# Mutating an antibody Fv against a BolA-like protein

The target was a BolA-like protein from Opisthokonta, and the sequence used may represent one domain of it.

Target sequence: MSSAAQGGPVELSIREKLTTLLSPSELMITNDSWKHRHHAPMRAQGGGSGETHFSVDVVSDTFKGKTTIQRHRMIHAALADEFAQGLHALSLKTKTEEEFQKATSA

The site under study spanned helices, β-strands and nearby loops. The binder was an antibody Fv, whose starting version could not be placed on the target with confidence.

Starting Fv: VH: QVQLRESGPGLVKPSQTLSLTCTVSGDSVSNPDVYWNWIRQRPGRGLEWIGYILDDGRSNYNPSLRSRIAISLETAKNQLSLRLSSVSAADTAIYYCARAGHSDDGVTVFLYLDFWGQGTLVTVSS VL: DIQMTQSPSSLSASVGDRVTITCRASHNVYDNLNWYQQKPGKAPKLLIYAADNLQSGVPSRFSGSGSRTDFTLTISSLQPEDFAAYYCQQSLSPFPTFGQGTRLEIK

In silico complex, binder last:
Amino acid sequence: MSSAAQGGPVELSIREKLTTLLSPSELMITNDSWKHRHHAPMRAQGGGSGETHFSVDVVSDTFKGKTTIQRHRMIHAALADEFAQGLHALSLKTKTEEEFQKATSA
Amino acid sequence: QVQLRESGPGLVKPSQTLSLTCTVSGDSVSNPDVYWNWIRQRPGRGLEWIGYILDDGRSNYNPSLRSRIAISLETAKNQLSLRLSSVSAADTAIYYCARAGHSDDGVTVFLYLDFWGQGTLVTVSS
Amino acid sequence: DIQMTQSPSSLSASVGDRVTITCRASHNVYDNLNWYQQKPGKAPKLLIYAADNLQSGVPSRFSGSGSRTDFTLTISSLQPEDFAAYYCQQSLSPFPTFGQGTRLEIK
Repeated sequence: MSSAAQGGPVELSIREKLTTLLSPSELMITNDSWKHRHHAPMRAQGGGSGETHFSVDVVSDTFKGKTTIQRHRMIHAALADEFAQGLHALSLKTKTEEEFQKATSA
Repeated sequence: QVQLRESGPGLVKPSQTLSLTCTVSGDSVSNPDVYWNWIRQRPGRGLEWIGYILDDGRSNYNPSLRSRIAISLETAKNQLSLRLSSVSAADTAIYYCARAGHSDDGVTVFLYLDFWGQGTLVTVSS
Repeated sequence: DIQMTQSPSSLSASVGDRVTITCRASHNVYDNLNWYQQKPGKAPKLLIYAADNLQSGVPSRFSGSGSRTDFTLTISSLQPEDFAAYYCQQSLSPFPTFGQGTRLEIK
């Protein structure tokens, strides 16, 4: 339970880089490469074909004063290595703490 | 009104480099809120994304073509360019430049190709 | 990458018909799905973005629906000018991909 995160190396790298970049109050990373019914055979150790698609929900006040496209560009720049090494798709939801509070109250 | 126009030679010989430019009016290639794309359509085929370039020069390319592509900006002329090396007959296509604009709900960004050039046919033949 | 599969590949319909075209993504794309119309000899034109948002200037007979992997473009009452190819496109950055297209022929 205090064990390492359950994801492979790409997921861990994303978590580490976004934590450093954003100091988020909430960070949810979901590996969307999986379908509920099966896993594709792995090509490379440590999550090659298994870690190509993620969704990220992140709450950080580092986003204050930034437009949503600016927030996306920040994250894409921070993860340039992962995109170069096989990350194919990243779905992002970015909120400030205030925006998060409004969304959870609705 | 945003307009894009492709230009370049219509005929290129095999093994040479295909070079195209896209001239933008009504917007700036330095716009930090959009993506500048190249897309092609081979005869009788669907649309194939080639790559994009951002205002700061960062680019991303279709993995199947990546080794042969270079996309660049010429900000003084408000243009973007495409170079595709080592062409063959399989690269015969109509080439489009297109702008990806965005919409957001304050949280999620949605991208879509809202302005397209009229396209230019490039034939690769000896 | 994310494969986009359209169905049908082609269809013929009469003016006034209700037409549906489907698009299936190989992976969850959430609402990141756009529809384009391409008339013969012309560049593609955006119809619908983010699954169900109608682009400005597009007639209200066009609509989109769906989420995640299954999406539908609907034309509620087909008009002669709707003869075209239709493409879906997933827009999850950085590698957008298009469906193979659907040709709509008007009788």

All structures and changes in binding described here came from a computational model that assessed predicted interfaces, and none was measured. Binder residues carry H: (heavy chain) or L: (light chain), and target residues have no prefix. Numbering is sequential along each chain. Each step mutated the template, meaning the best design up to that point.

## Step 1: H:p.Val107Ser + L:p.Tyr30His

The calculation favored this pair, which became the template. The Fv now had a defined pose. In CDR-H3, H:Ser107 hydrogen-bonded to the target strand at Thr94, including backbone to backbone, and rested against Lys95. In CDR-L1, L:His30 only grazed Ser55 and Ser91. A small polar residue may have let the heavy-chain loop approach the strand, but this step could not separate the two mutations.

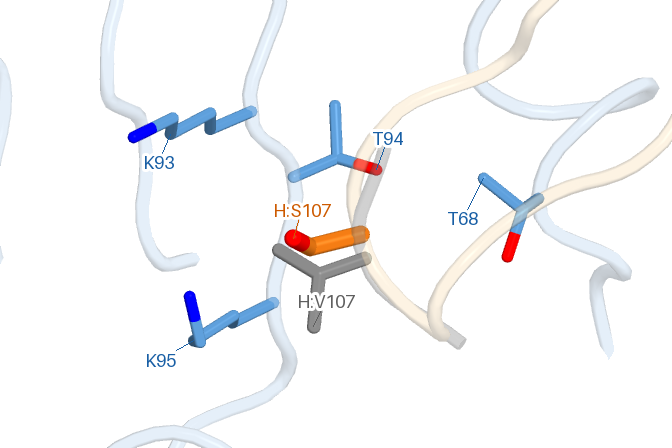
H:p.Val107Ser near Thr68, Lys93, Thr94 and Lys95, with the old side chain gray, the new one orange and target residues blue. Here and below, any dashes link polar atoms that lie close in one sampled model; a bond that most other predictions lack is treated as absent in the text.

## Step 2: L:p.Ser93Thr

This CDR-L3 mutation was favored and carried forward. L:Ser93 had hydrogen-bonded to the backbone of His88. L:Thr93 instead bonded to the helical residues His72 and His76, and paired its backbone with that of Leu90. Threonine keeps the hydroxyl and adds a β-branch, which may have steadied an extended backbone beside the target strand.

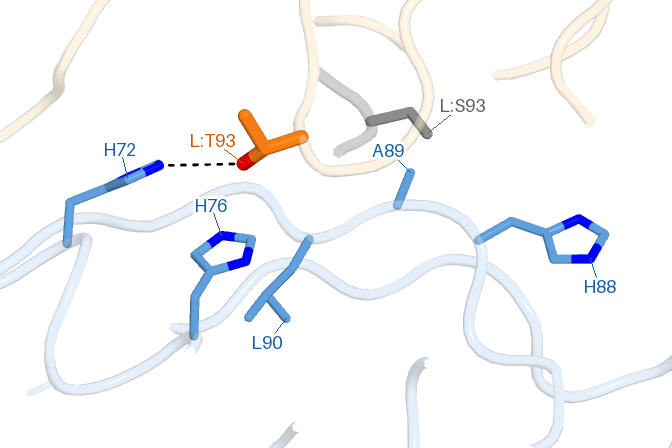
L:p.Ser93Thr with His72, His76, His88, Ala89 and Leu90.

## Step 3: H:p.Val109Gln + L:p.His27Asn

The combination was strongly disfavored, and the template stayed. H:Val109 in CDR-H3 had sat against Thr68, Ile69 and His72, while L:His27 in CDR-L1 had leaned on His53. The variant had no reliable pose. Replacing a compact hydrophobe and a ring with amides could have spoiled either contact.

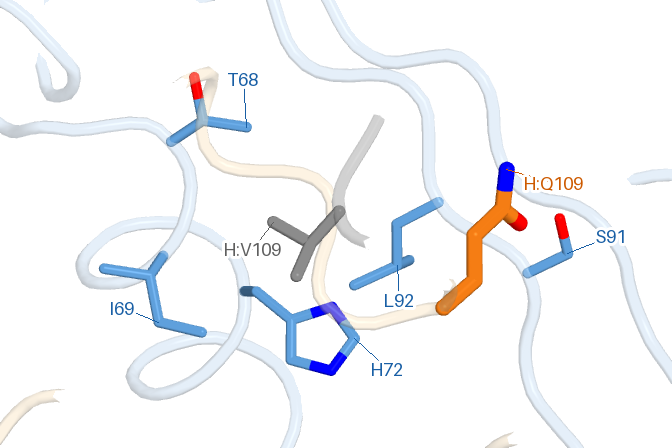
H:p.Val109Gln, overlaid on the template's pose, with Thr68, Ile69, His72, Ser91 and Leu92.

## Step 4: H:p.Ser107Val

Restoring valine was strongly disfavored by the calculation. The complex became uncertain, leaving no dependable counterpart to the serine's backbone bond with Thr94 or its contact with Lys95. This reversion showed that the template relied on H:Ser107. A branched, nonpolar side chain probably fitted poorly so close to the strand.

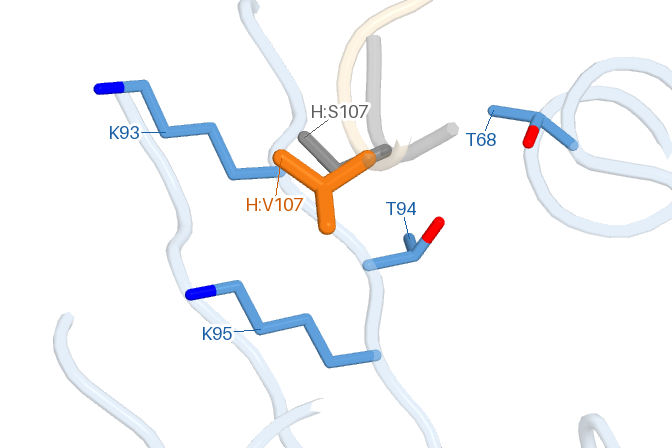
H:p.Ser107Val beside Thr68, Lys93, Thr94 and Lys95.

## Step 5: L:p.Pro94Tyr

The calculation heavily disfavored tyrosine at this CDR-L3 position. L:Pro94 had nestled against Phe83, whereas the variant could not be placed reliably. Proline offers a small nonpolar surface and restricts the backbone, so its loss may have also disturbed the pairing of neighboring L:Thr93 with Leu90.

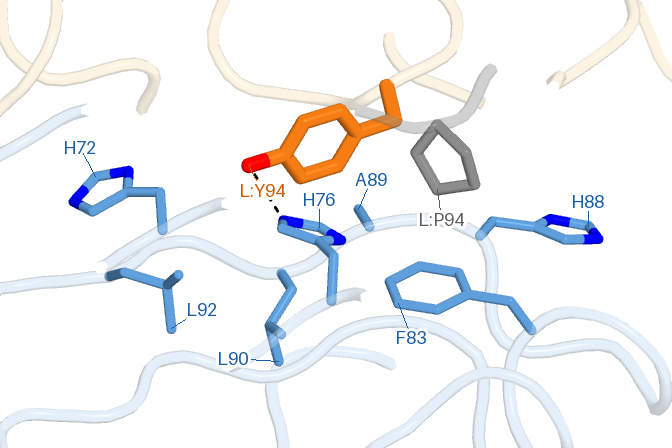
L:p.Pro94Tyr among His72, His76, Phe83, His88, Ala89, Leu90 and Leu92.

## Step 6: H:p.Asp55Tyr + H:p.Asp104Met

Together, these were strongly disfavored. H:Asp55 in CDR-H2 had formed a salt bridge with Arg73, and H:Asp104 in CDR-H3 had lain against Thr68. With both carboxylates replaced by larger neutral groups, no convincing complex emerged. The lost charge pair was a plausible cause, although either mutation could have been responsible.

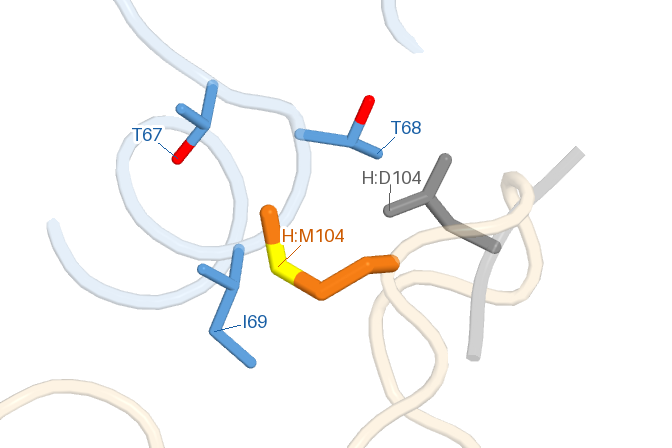
H:p.Asp104Met, overlaid on the template's pose, with Thr67, Thr68 and Ile69.

## Step 7: H:p.Asp56Glu + H:p.Arg58Val

This CDR-H2 pair was disfavored. H:Asp56 had made a salt bridge with Arg73, but the longer H:Glu56 found no lasting partner. H:Arg58 had hydrogen-bonded to the Arg73 backbone despite the nearby like charge, and H:Val58 touched Ala77 instead. Relieving that repulsion apparently did not repay the lost polar contacts, and keeping an acid at H:56 did not preserve the bridge.

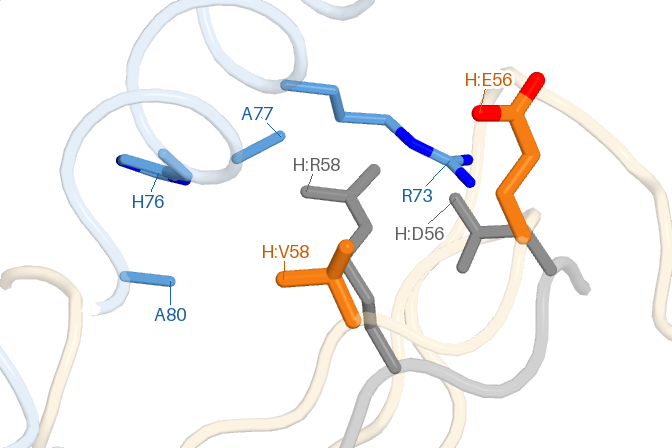
H:p.Asp56Glu + H:p.Arg58Val with Arg73, His76, Ala77 and Ala80.

## Step 8: H:p.Ser107Asp + L:p.Thr93Ser

The calculation disfavored this variant. H:Asp107 gained a salt bridge with Lys95 and contact with Lys93, but lacked the serine's backbone bond to Thr94. L:Ser93 merely brushed His88, giving up the bonds to His72, His76 and Leu90.

Elsewhere, L:His27 picked up His88, while L:Ile2 lost His53, L:His30 lost its bond to Ser55, and L:Leu92 lost Ser91. The new charge pair seemed a poor trade for backbone pairing. Because serine at L:93 had already done less well than threonine, the aspartate's own effect remained unclear.

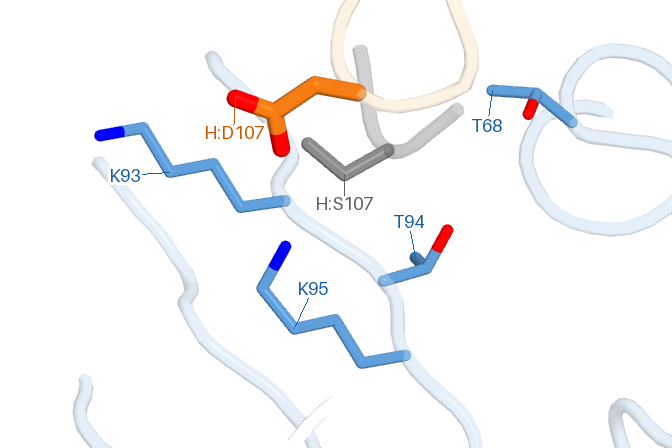
H:p.Ser107Asp with Thr68, Lys93, Thr94 and Lys95.

## Step 9: H:p.Val109Gln

On its own, this mutation was strongly disfavored. The valine's fit against Thr68, Ile69 and His72 gave way to an unresolved pose, suggesting that this helical patch suited a short hydrophobe better than a flexible amide. The glutamine was therefore sufficient to explain step 3, which left L:p.His27Asn undecided.

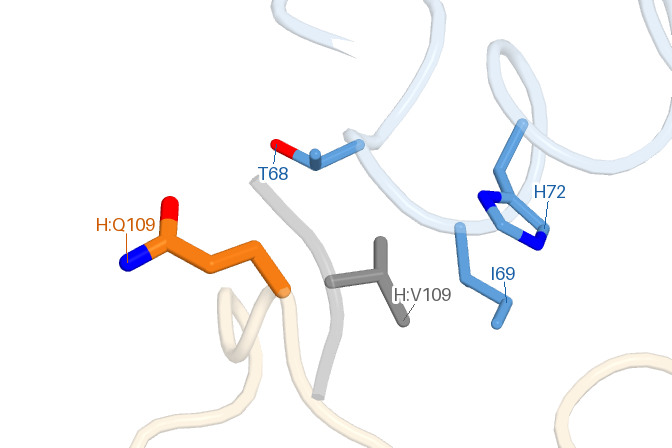
H:p.Val109Gln, overlaid on the template's pose, with Thr68, Ile69 and His72.

## Step 10: H:p.Ser107Arg

Arginine was heavily disfavored by the calculation. Where serine had bonded to Thr94 and touched Lys95, no trustworthy arrangement remained. A long cation between Lys93 and Lys95 could bring both crowding and repulsion. Taken with the valine and aspartate variants, this pointed to a preference for a small, neutral, polar residue.

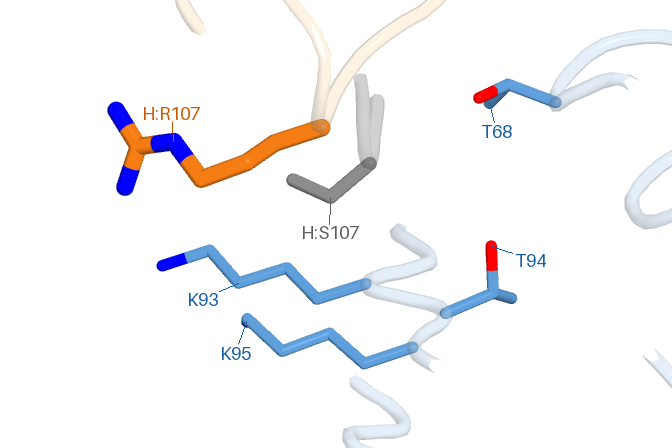
H:p.Ser107Arg near Thr68, Lys93, Thr94 and Lys95.

## Step 11: L:p.Leu92Phe

The calculation strongly disfavored this CDR-L3 mutation. L:Leu92 had lain across Ala89 and Ser91 on the target strand, and phenylalanine left the binding mode uncertain. Both side chains are hydrophobic, so the rigid ring's size or shape was the likelier problem.

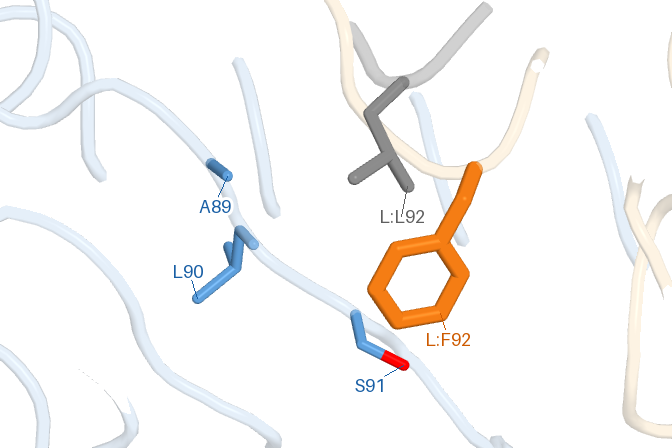
L:p.Leu92Phe with Ala89, Leu90 and Ser91.

## Step 12: H:p.Tyr35Gly + H:p.Arg58His

This pair was strongly disfavored and yielded no dependable pose. H:Tyr35 in CDR-H1 had only skimmed Ile69, His72 and Arg73, so its contacts explained little, though glycine may have left a cavity in the Fv. The shorter H:His58 may also have been unable to reach the Arg73 backbone as arginine had.

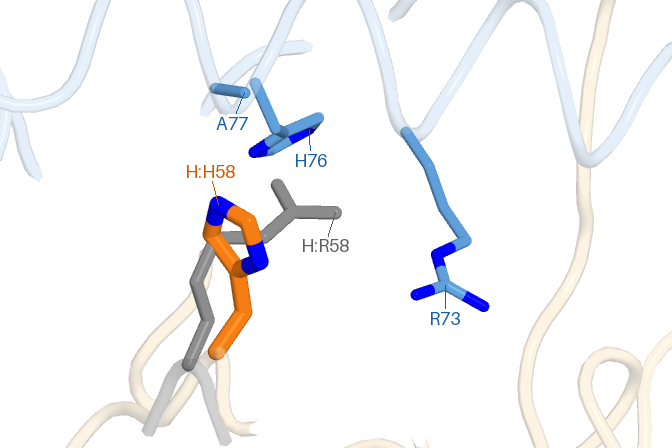
H:p.Arg58His, overlaid on the template's pose, with Arg73, His76 and Ala77.

## Step 13: H:p.Tyr35Arg + H:p.Asp56Asn

These mutations were also strongly disfavored, and the pose became unreliable. The first put a positive charge where tyrosine had lightly touched the Arg73 helix. The second neutralized a salt-bridge partner of Arg73. Both plausibly made the surface less welcoming to that arginine, but their shares could not be separated.

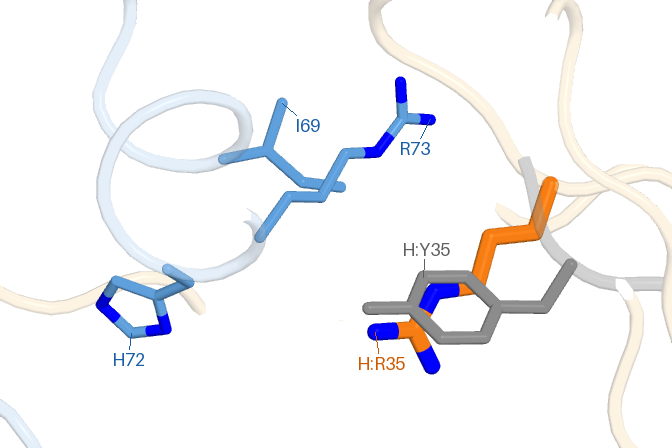
H:p.Tyr35Arg with Ile69, His72 and Arg73.

## Step 14: L:p.Asn28Thr + L:p.Thr93Tyr

The calculation strongly favored this pair, and it became the template. In CDR-L1, L:Thr28 settled against Asp32, which asparagine had hardly reached. L:Tyr93 kept the backbone pairing with Leu90 and exchanged the threonine's hydrogen bonds to His72 and His76 for packing against His76 and Phe83.

Contacts also appeared elsewhere. The H:Ser107 backbone bonded to His72, L:Ser26 paired its backbone with His36, and framework residue L:Asp70 formed a salt bridge with Arg37. An aromatic ring between two target rings and closer engagement of the target loop could both have helped, as neither mutation was tested alone.

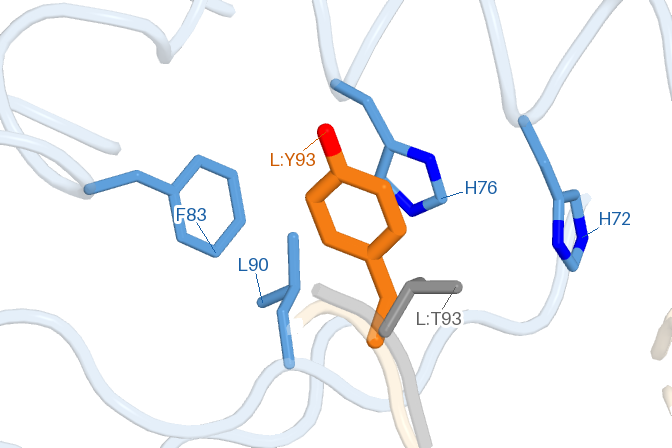
L:p.Thr93Tyr with His72, His76, Phe83 and Leu90.

## Step 15: H:p.Tyr35Leu + L:p.Thr28Ser

The pair was heavily disfavored, and the template was kept. H:Tyr35 had been in faint contact with Ile69, Arg73 and His76, and L:Thr28 had rested on Asp32. The variant could not be positioned with confidence. Losing the threonine's methyl or the tyrosine's ring may have mattered. Every replacement of H:Tyr35 had fared badly, but always alongside another mutation.

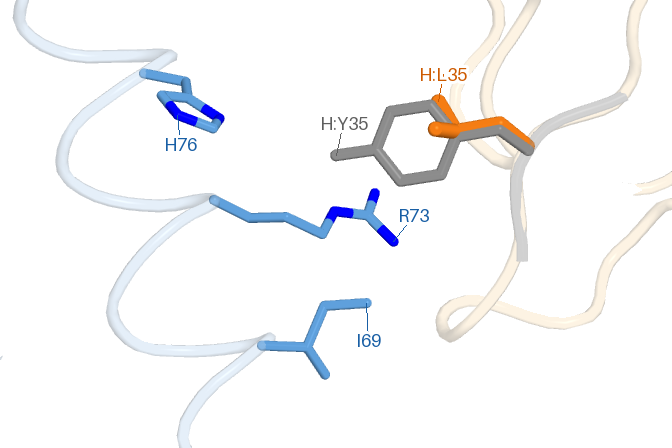
H:p.Tyr35Leu, overlaid on the template's pose, with Ile69, Arg73 and His76.

## Step 16: H:p.Asp104Leu

Leucine here was strongly disfavored by the calculation. The aspartate's packing against Thr68 dwindled to a glancing touch. H:Ser107 lost a hydrogen bond to Thr94, while L:His30 gained one to Asp32. These modest changes did not fully explain the size of the setback. As with methionine in step 6, a larger nonpolar residue may have unsettled CDR-H3.

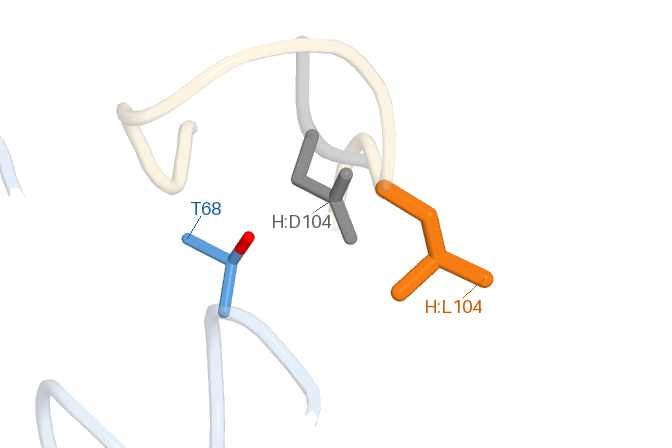
H:p.Asp104Leu beside Thr68.

## The resulting design

The best design was the template from step 14, carrying H:p.Val107Ser + L:p.Asn28Thr + L:p.Tyr30His + L:p.Thr93Tyr. It was strongly favored over the start and had a confidently predicted interface.

Final Fv: VH: QVQLRESGPGLVKPSQTLSLTCTVSGDSVSNPDVYWNWIRQRPGRGLEWIGYILDDGRSNYNPSLRSRIAISLETAKNQLSLRLSSVSAADTAIYYCARAGHSDDGSTVFLYLDFWGQGTLVTVSS VL: DIQMTQSPSSLSASVGDRVTITCRASHTVHDNLNWYQQKPGKAPKLLIYAADNLQSGVPSRFSGSGSRTDFTLTISSLQPEDFAAYYCQQSLYPFPTFGQGTRLEIK

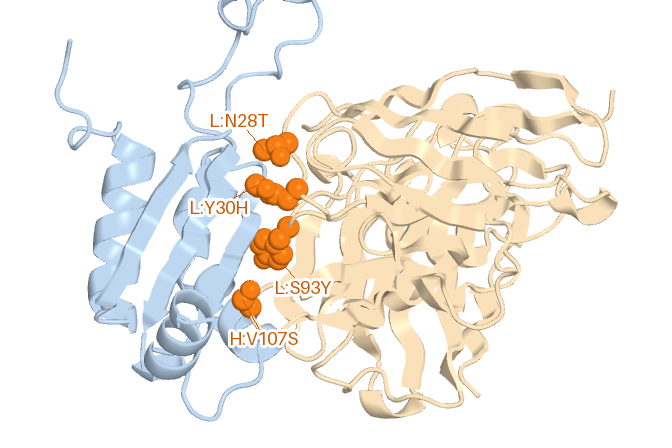
The whole final complex, with the target pale blue, the binder pale orange and side chains that differ from the start as orange spheres.

## What this target wants from a binder

The predictions favored backbone pairing at two points on the target strand. Opposite Thr94, they preferred a small, neutral serine at H:107. Opposite Leu90, the best design had a tyrosine at L:93 that also reached His76 and Phe83. Its flanking residues were best left as L:Leu92 and L:Pro94, rather than made aromatic.

On the helix, the calculation favored compact, hydrophobic H:Val109 against Thr68, Ile69 and His72, with short, polar H:Asp104 beside Thr68. Arg73 was met by the carboxylates of H:Asp55 and H:Asp56 and a backbone bond from H:Arg58. Support for those residues, for H:Tyr35 and for L:Thr28 against Asp32 came only from paired mutations. L:Ser26, L:His27 and L:Asp70 extended the modelled interface along the loop from Ser33 to Arg37.

The predictions argued most clearly against valine or arginine at H:107, glutamine at H:109, leucine at H:104, phenylalanine at L:92 and tyrosine at L:94. More tentatively, they disfavored disturbing the acids around Arg73 or trading backbone hydrogen bonds for a new salt bridge.